The target is an antibiotic biosynthesis monooxygenase from Nitrospinota, possibly a single domain of it.

Target sequence: MVTIGMNYKVIPRKEETFEKACNGVIEAMAGIGGHTESFLYKDVNDGQSYLIASEWSSEDAFNTFCQSDNFKKVTN

Starting antibody Fv, numbered sequentially along its heavy (H:) and light (L:) chains: VH: EVKLLESGGGLVKPGGSLKLSCTASGITISNHEMSWVRQIPEKRLEWVASILLLDTTYYPDSVAGRFTISRDNVRNILYLQMSSLRSEDTALYYCARGRALRYWGQGTLVTVSS VL: DIVMTQAAFSNPVTLGTSASISCRSTKSLLNSFGTNMLYWYLQKPGQSPQLLIYQVKYLFSGVPNRFSSSGSGTDFTLRISRVEAEDVGVYYCAQLITYPYTFGGGTKLEIK

Co-folded model of the target and the binder:
Amino acid sequence: MVTIGMNYKVIPRKEETFEKACNGVIEAMAGIGGHTESFLYKDVNDGQSYLIASEWSSEDAFNTFCQSDNFKKVTN
Amino acid sequence: EVKLLESGGGLVKPGGSLKLSCTASGITISNHEMSWVRQIPEKRLEWVASILLLDTTYYPDSVAGRFTISRDNVRNILYLQMSSLRSEDTALYYCARGRALRYWGQGTLVTVSS
Amino acid sequence: DIVMTQAAFSNPVTLGTSASISCRSTKSLLNSFGTNMLYWYLQKPGQSPQLLIYQVKYLFSGVPNRFSSSGSGTDFTLRISRVEAEDVGVYYCAQLITYPYTFGGGTKLEIK
Repeated sequence: MVTIGMNYKVIPRKEETFEKACNGVIEAMAGIGGHTESFLYKDVNDGQSYLIASEWSSEDAFNTFCQSDNFKKVTN
Repeated sequence: EVKLLESGGGLVKPGGSLKLSCTASGITISNHEMSWVRQIPEKRLEWVASILLLDTTYYPDSVAGRFTISRDNVRNILYLQMSSLRSEDTALYYCARGRALRYWGQGTLVTVSS
Repeated sequence: DIVMTQAAFSNPVTLGTSASISCRSTKSLLNSFGTNMLYWYLQKPGQSPQLLIYQVKYLFSGVPNRFSSSGSGTDFTLRISRVEAEDVGVYYCAQLITYPYTFGGGTKLEIK
């Protein structure tokens, strides 16, 4: 089991749009083989800084997600 | 280690209300997806509420409009507010962490009886 | 709602032999990513449920590898090779493909 963290900085005034997109990605990850749990942290001192952490059964499971269309939507 | 502890169960008359609490050690509840699951003693498990990372909530039709899942980020407590209780709501109520229901508390018993 | 069906009792087994527990759903649990959203839980006597296997084929952390699961779509099987006394309890399957999430009625593992 591995945990992967990804930091994001969001364009000012698009925080709500980013949060909605993040929820969509978290929902999609929940349906992918090997995903166990996701977390979303918002920086209390910086409204544009977010951390998405995800737990996976193996690095291979996460790498499969990284090659998917849903991963591309989060990273642009 | 993650420990979840439910409280607030008890005996209540039909039509009454009750608020369950779930406390946690070793985690910040607001960073996780959390659920309530109930069990009629030695019988069926039934999912009754979830709160997701951005506070979106889901309920089955059997409790929708009567139960509300919420959390207090300052006190680190998950709640289940139950109202308009019926005899079929009698069960042991567990809180659980994660979309896959990975960690469960010990449960708190709610009895709805005249 | 998706109905999950299990027999209430397993065939009794001798310690050290294998056991199988079946689970069926009224709709396919295979999602558009090719993942079966079928989960197995064990409730030992006097305890709360614990996750054993998620998405049919992944063992949860700390679960012995003598537990395994198979199946796709609507028919699923949990297998326990070399059953031990600590395996006694009720086994539940659950679907997490769509709301409302639903559980099977549980199968009690019996040892001869």

All structures and changes in binding described here are computed, not measured.

What does H:Leu53Ile do in CDR-H2?

Result: Predicted affinity stays about the same. Leucine packs on the target's Ile26, Phe39 and Leu40, whereas isoleucine lies against Asn23 and Glu27, with a backbone hydrogen bond to Glu27. The loop seems to trade one set of contacts for a comparable one, and leucine stays.

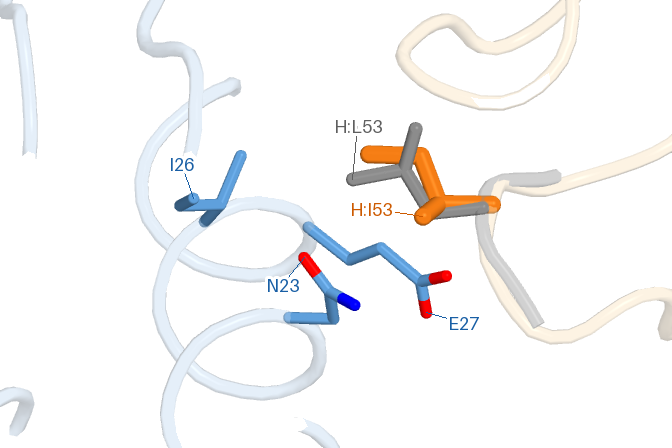
H:Leu53Ile near Asn23, Ile26 and Glu27, with the old side chain gray, the new one orange and target residues blue. In every panel, a dashed line is a polar contact in that particular model; the discussion ignores those that don't recur across predictions.

How does H:Gly98Ser fare in CDR-H3?

Result: The ranking is essentially unchanged. Serine packs on the target's Glu37, which glycine only grazes, but H:Arg99 loses its contact with Ala30. The substitution is not kept.

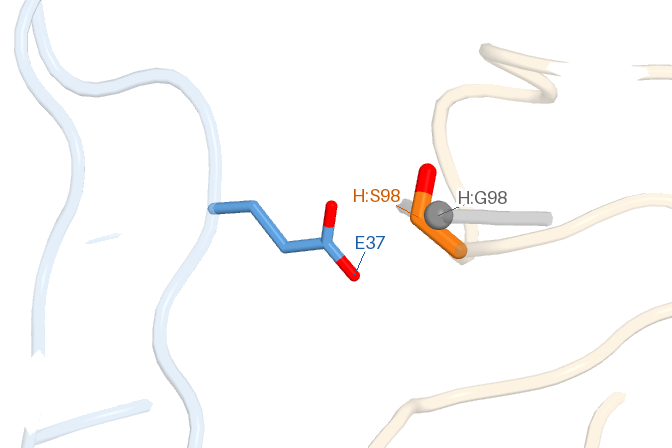
H:Gly98Ser beside the target's Glu37.

What follows from L:Phe33Tyr + L:Thr35Val in CDR-L1?

Result: The modelled interaction is about as strong as before. Tyrosine keeps the ring's contacts with the target's Gly31, Ile32 and Asn70, losing Ala28. Valine still packs on Gly33 but lacks the hydroxyl that bonded to the Gly31 and Gly33 backbone. Neither is adopted.

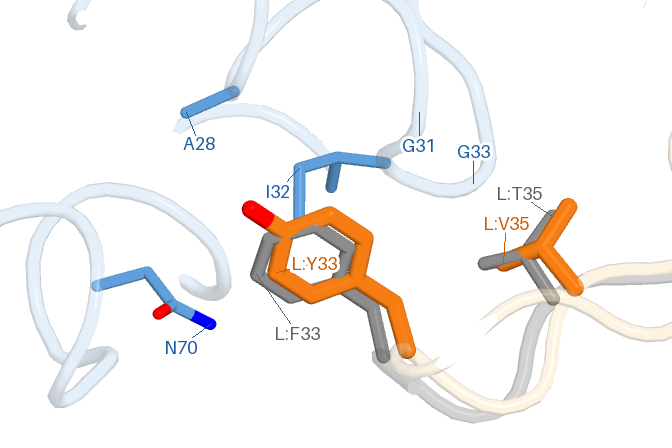
L:Phe33Tyr + L:Thr35Val with the target's Ala28, Gly31, Ile32, Gly33 and Asn70.

What is the effect of H:Thr28Pro in CDR-H1?

Result: There is no clear predicted gain or loss. Neither residue touches the target steadily, and the starting sequence remains the best design so far.

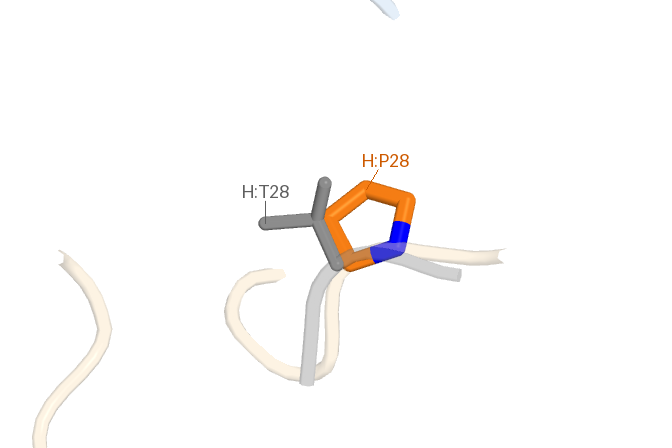
H:Thr28Pro, with no target residue close enough to draw.

How does the calculation treat L:Asn31Arg + L:Met37Leu in CDR-L1?

Result: It strongly disfavors this mutant. Originally, asparagine hydrogen-bonds to the backbone of the target's Gly31 and methionine packs on that glycine. A long arginine or a branched leucine may fit poorly so near the backbone, but the mutant cannot be placed reliably, so the cause is uncertain.

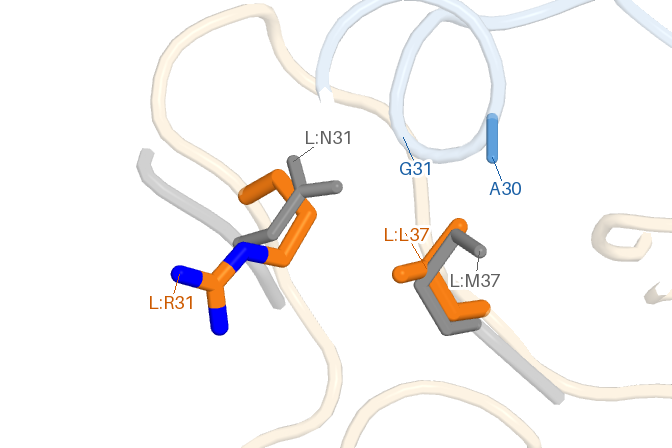
L:Asn31Arg + L:Met37Leu laid onto the earlier pose, near the target's Ala30 and Gly31.

What happens with H:Ala100His in CDR-H3?

Result: Predicted affinity rises. Alanine hardly reaches the target's Thr36, while histidine packs on it and hydrogen-bonds to the backbone of His35 and Thr36. The larger, polar ring probably fills unused space and satisfies exposed backbone groups. H:Leu53 also shifts from Phe39 toward Asn23 and Glu27. This becomes the best design so far.

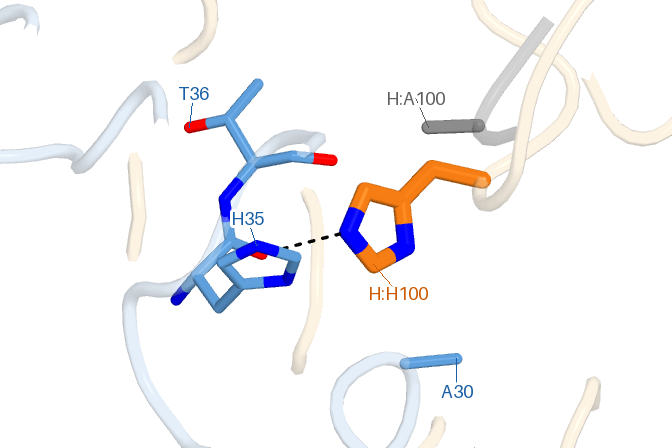
H:Ala100His with the target's Ala30, His35 and Thr36.

Where does H:Leu53Lys + L:Tyr54Gln rank?

Result: It ranks lower than the best design so far. Lysine gives up leucine's packing on the target's Asn23, Ile26 and Glu27 for a hydrogen bond to the Ser38 backbone. In the light-chain framework, glutamine bonds to the His35 backbone but loses tyrosine's contacts with Gly34 and Thr36. The new bonds apparently do not repay the lost packing.

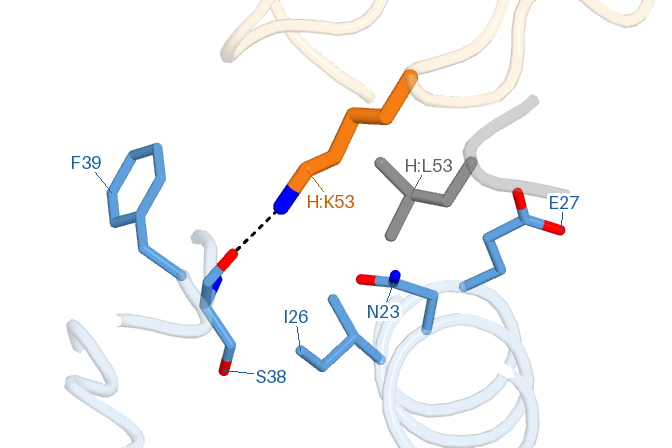
H:Leu53Lys with the target's Asn23, Ile26, Glu27, Ser38 and Phe39.

What comes of H:His32Phe + H:Arg99Ser?

Result: The modelled interaction gets weaker. In CDR-H1, phenylalanine packs on the target's Glu37 and Phe39 but cannot make histidine's hydrogen bond to Glu37. In CDR-H3, serine only brushes Ala30, where arginine packed. A nonpolar ring against a carboxylate is a plausible cost, though the substitutions are not tested separately.

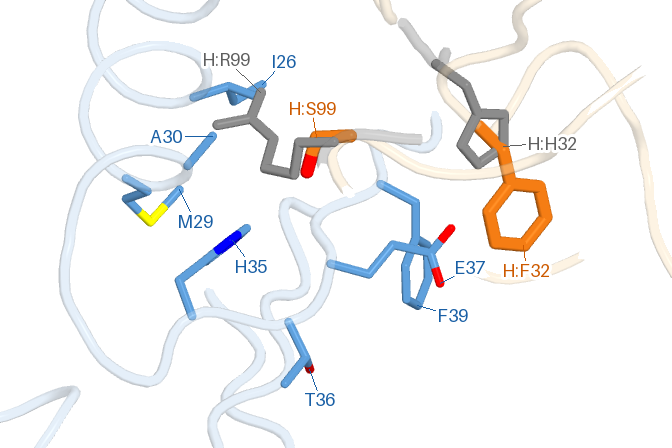
H:His32Phe + H:Arg99Ser near target residues including Ala30, Thr36, Glu37 and Phe39.

How does L:Ser32Glu + L:Phe60Leu compare?

Result: The pair brings a predicted gain. In CDR-L2, leucine packs on the target's Met1, whereas phenylalanine had no steady contact. In CDR-L1, serine's backbone hydrogen bond to Lys73 gives way to a fleeting contact, though glutamate's charge might suit that lysine. L:Tyr54 also gains a bond to the Gly34 backbone. Credit cannot be divided, and both substitutions carry forward.

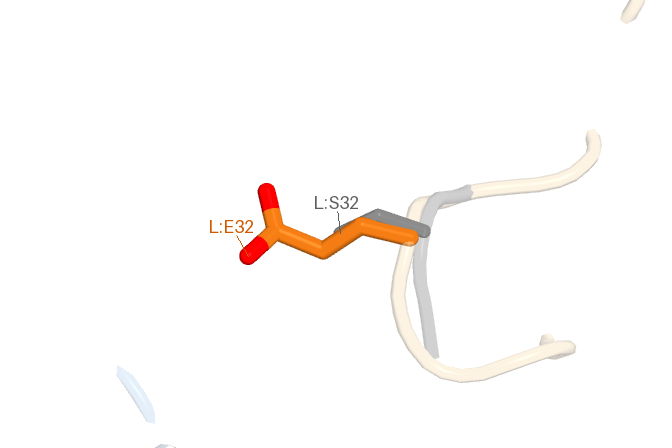
L:Ser32Glu, with no target residue close enough to draw.

What does H:Arg99Asn + L:Tyr58Phe do to the ranking?

Result: It barely moves. Asparagine still packs on the target's Ala30 but drops arginine's hydrogen bond to the Glu27 backbone. In CDR-L2, phenylalanine covers Gly33, Gly34 and Ser57 just as tyrosine does. Neither the arginine's charge nor the tyrosine's hydroxyl looks essential, but the pair is not kept.

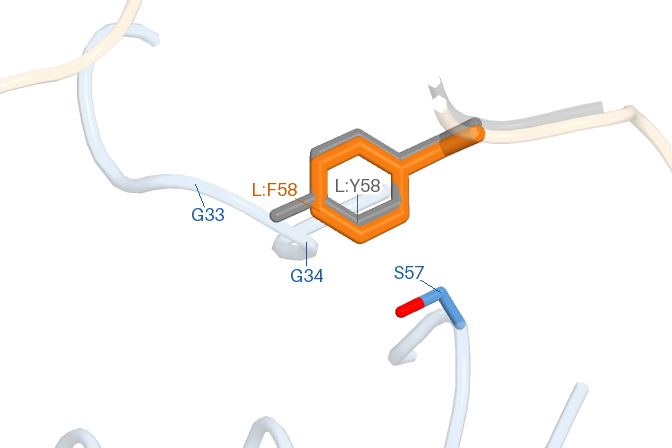
L:Tyr58Phe with the target's Gly33, Gly34 and Ser57.

What is the outcome of H:Leu54Ile + H:Arg102Lys?

Result: Predicted affinity falls. In CDR-H2, isoleucine holds the target's Asn23 and Glu27 but loses Lys20. In CDR-H3, lysine retains both of arginine's salt bridges, to Glu37 and Glu55. Such similar contacts leave the loss largely unexplained.

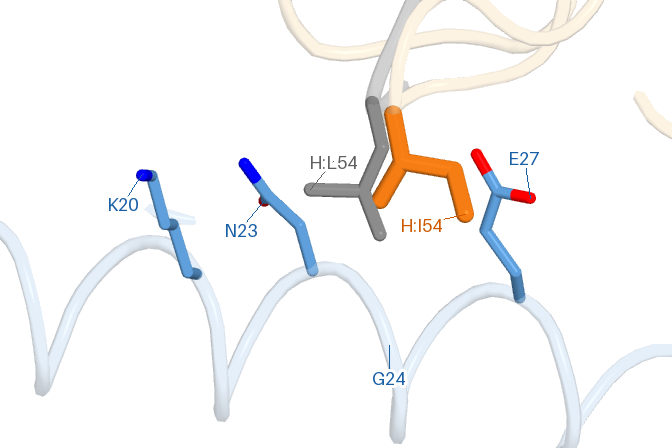
H:Leu54Ile with the target's Lys20, Asn23, Gly24 and Glu27.

How does H:Arg97Tyr + H:Arg102Lys fare in CDR-H3?

Result: The predicted loss is large. Tyrosine replaces a salt bridge to the target's Glu37 with a hydrogen bond and packing, and this time lysine scarcely reaches Glu37 or Glu55. The acidic patch loses its salt bridges from both positions, which probably explains the drop.

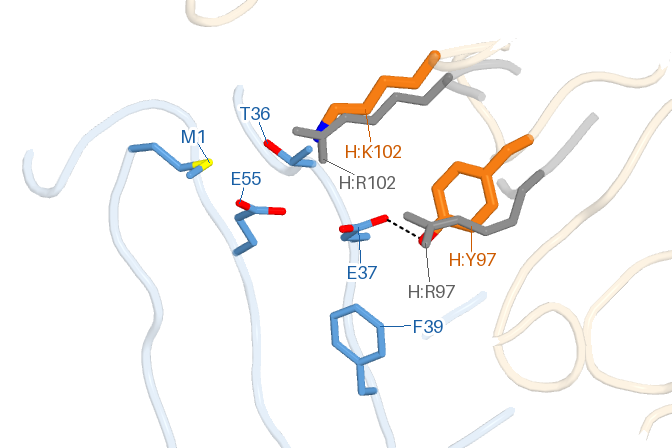
H:Arg97Tyr + H:Arg102Lys with the target's Met1, Thr36, Glu37, Phe39 and Glu55.

What about H:Leu53Asn + L:Tyr58His?

Result: This mutant is disfavored by the calculation. Asparagine keeps its hold on the target's Glu27 but loses leucine's packing on Asn23 and Ile26. Histidine preserves tyrosine's packing and adds hydrogen bonds to Ser57 and the Gly34 backbone. Together with the isoleucine and lysine mutants, this suggests a hydrophobic preference at H:53, though both polar residues come with a second substitution.

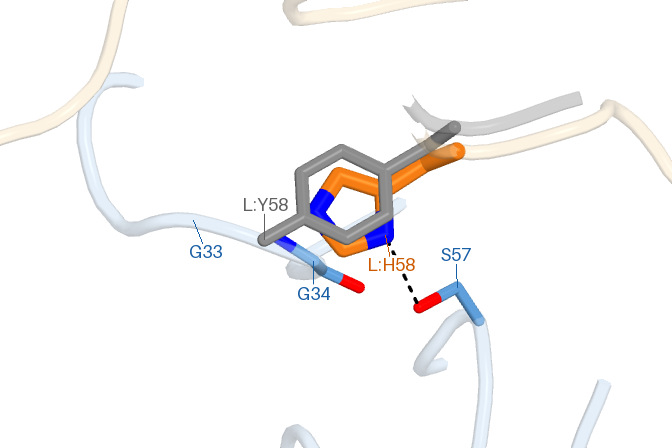
L:Tyr58His with the target's Gly33, Gly34 and Ser57.

What does H:Leu52Lys + H:Arg99Ser produce?

Result: The modelled interaction gets stronger, and this becomes the best design so far. In CDR-H2, lysine packs on the target's Glu27 as leucine did. Its positive charge may complement that acid, although no salt bridge appears. Serine keeps the Ala30 contact while losing arginine's bond to the Glu27 backbone. The contacts alone do not explain the gain, but serine's presence here points to H:His32Phe as the likelier liability in the earlier pair.

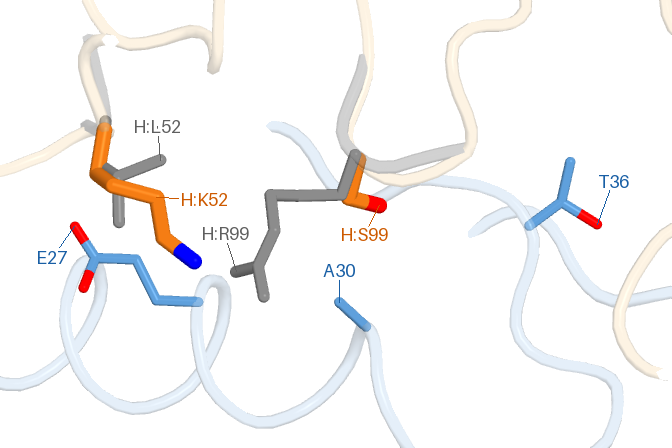
H:Leu52Lys + H:Arg99Ser with the target's Glu27, Ala30 and Thr36.

How does H:Arg97Leu + L:Phe33Leu rank?

Result: It ranks lower. H:Leu97 makes no steady contact, and the target's Glu37 loses its salt bridges to both this position and H:Arg102. L:Leu33 keeps Gly31, Ile32 and Asn70 but falls short of Lys73 and Val74, which phenylalanine reaches. Either loss could contribute.

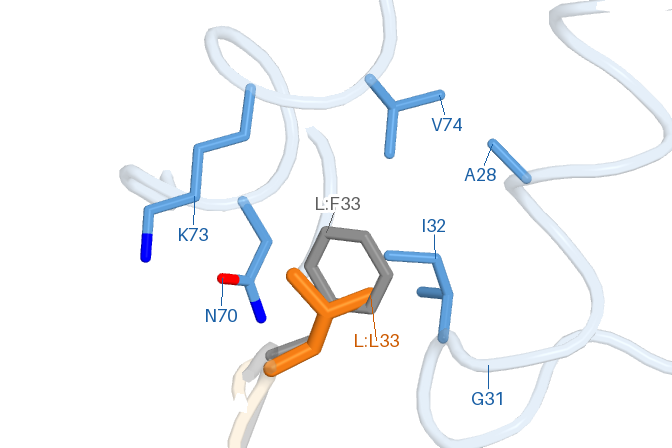
L:Phe33Leu with the target's Ala28, Gly31, Ile32, Asn70, Lys73 and Val74.

The best design overall carries H:Leu52Lys + H:Arg99Ser + H:Ala100His + L:Ser32Glu + L:Phe60Leu. It ranks far higher than the start, and its interface is predicted with confidence.

Final sequence: VH: EVKLLESGGGLVKPGGSLKLSCTASGITISNHEMSWVRQIPEKRLEWVASIKLLDTTYYPDSVAGRFTISRDNVRNILYLQMSSLRSEDTALYYCARGSHLRYWGQGTLVTVSS VL: DIVMTQAAFSNPVTLGTSASISCRSTKSLLNEFGTNMLYWYLQKPGQSPQLLIYQVKYLLSGVPNRFSSSGSGTDFTLRISRVEAEDVGVYYCAQLITYPYTFGGGTKLEIK

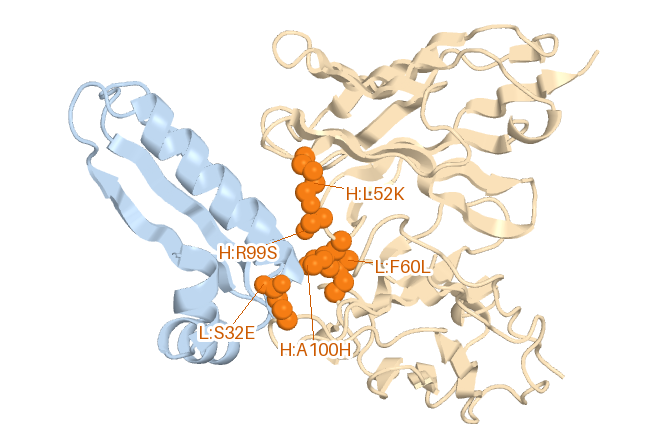
The final complex, with the target pale blue, the binder pale orange and side chains that differ from the start as orange spheres.

Against this target, the predictions favor arginines at H:97 and H:102 facing the acidic Glu37 and Glu55, and histidine at H:100 bonding to the backbone around His35 and Thr36. Histidine at H:100 is the only improvement isolated by a single substitution. Along the target's helix at Asn23, Ile26 and Glu27, they favor hydrophobic side chains at H:53 and H:54, with lysine nearby at H:52. H:99 accepts a small polar residue.

On the target's stretch from Gly31 to Gly34, the favored design combines backbone hydrogen bonds from L:Asn31, L:Thr35 and L:Gln55 with packing from L:Met37 and aromatic rings at L:33, L:54 and L:58. L:Leu60 reaches Met1, and L:Glu32 regains a backbone bond to Lys73 in the final model.

Judging from paired substitutions, the changes to avoid are replacing either CDR-H3 arginine at the acidic patch, making H:53 polar, removing the hydrogen-bonding ring at H:32, and changing L:Asn31 and L:Met37 together beside the target's Gly31.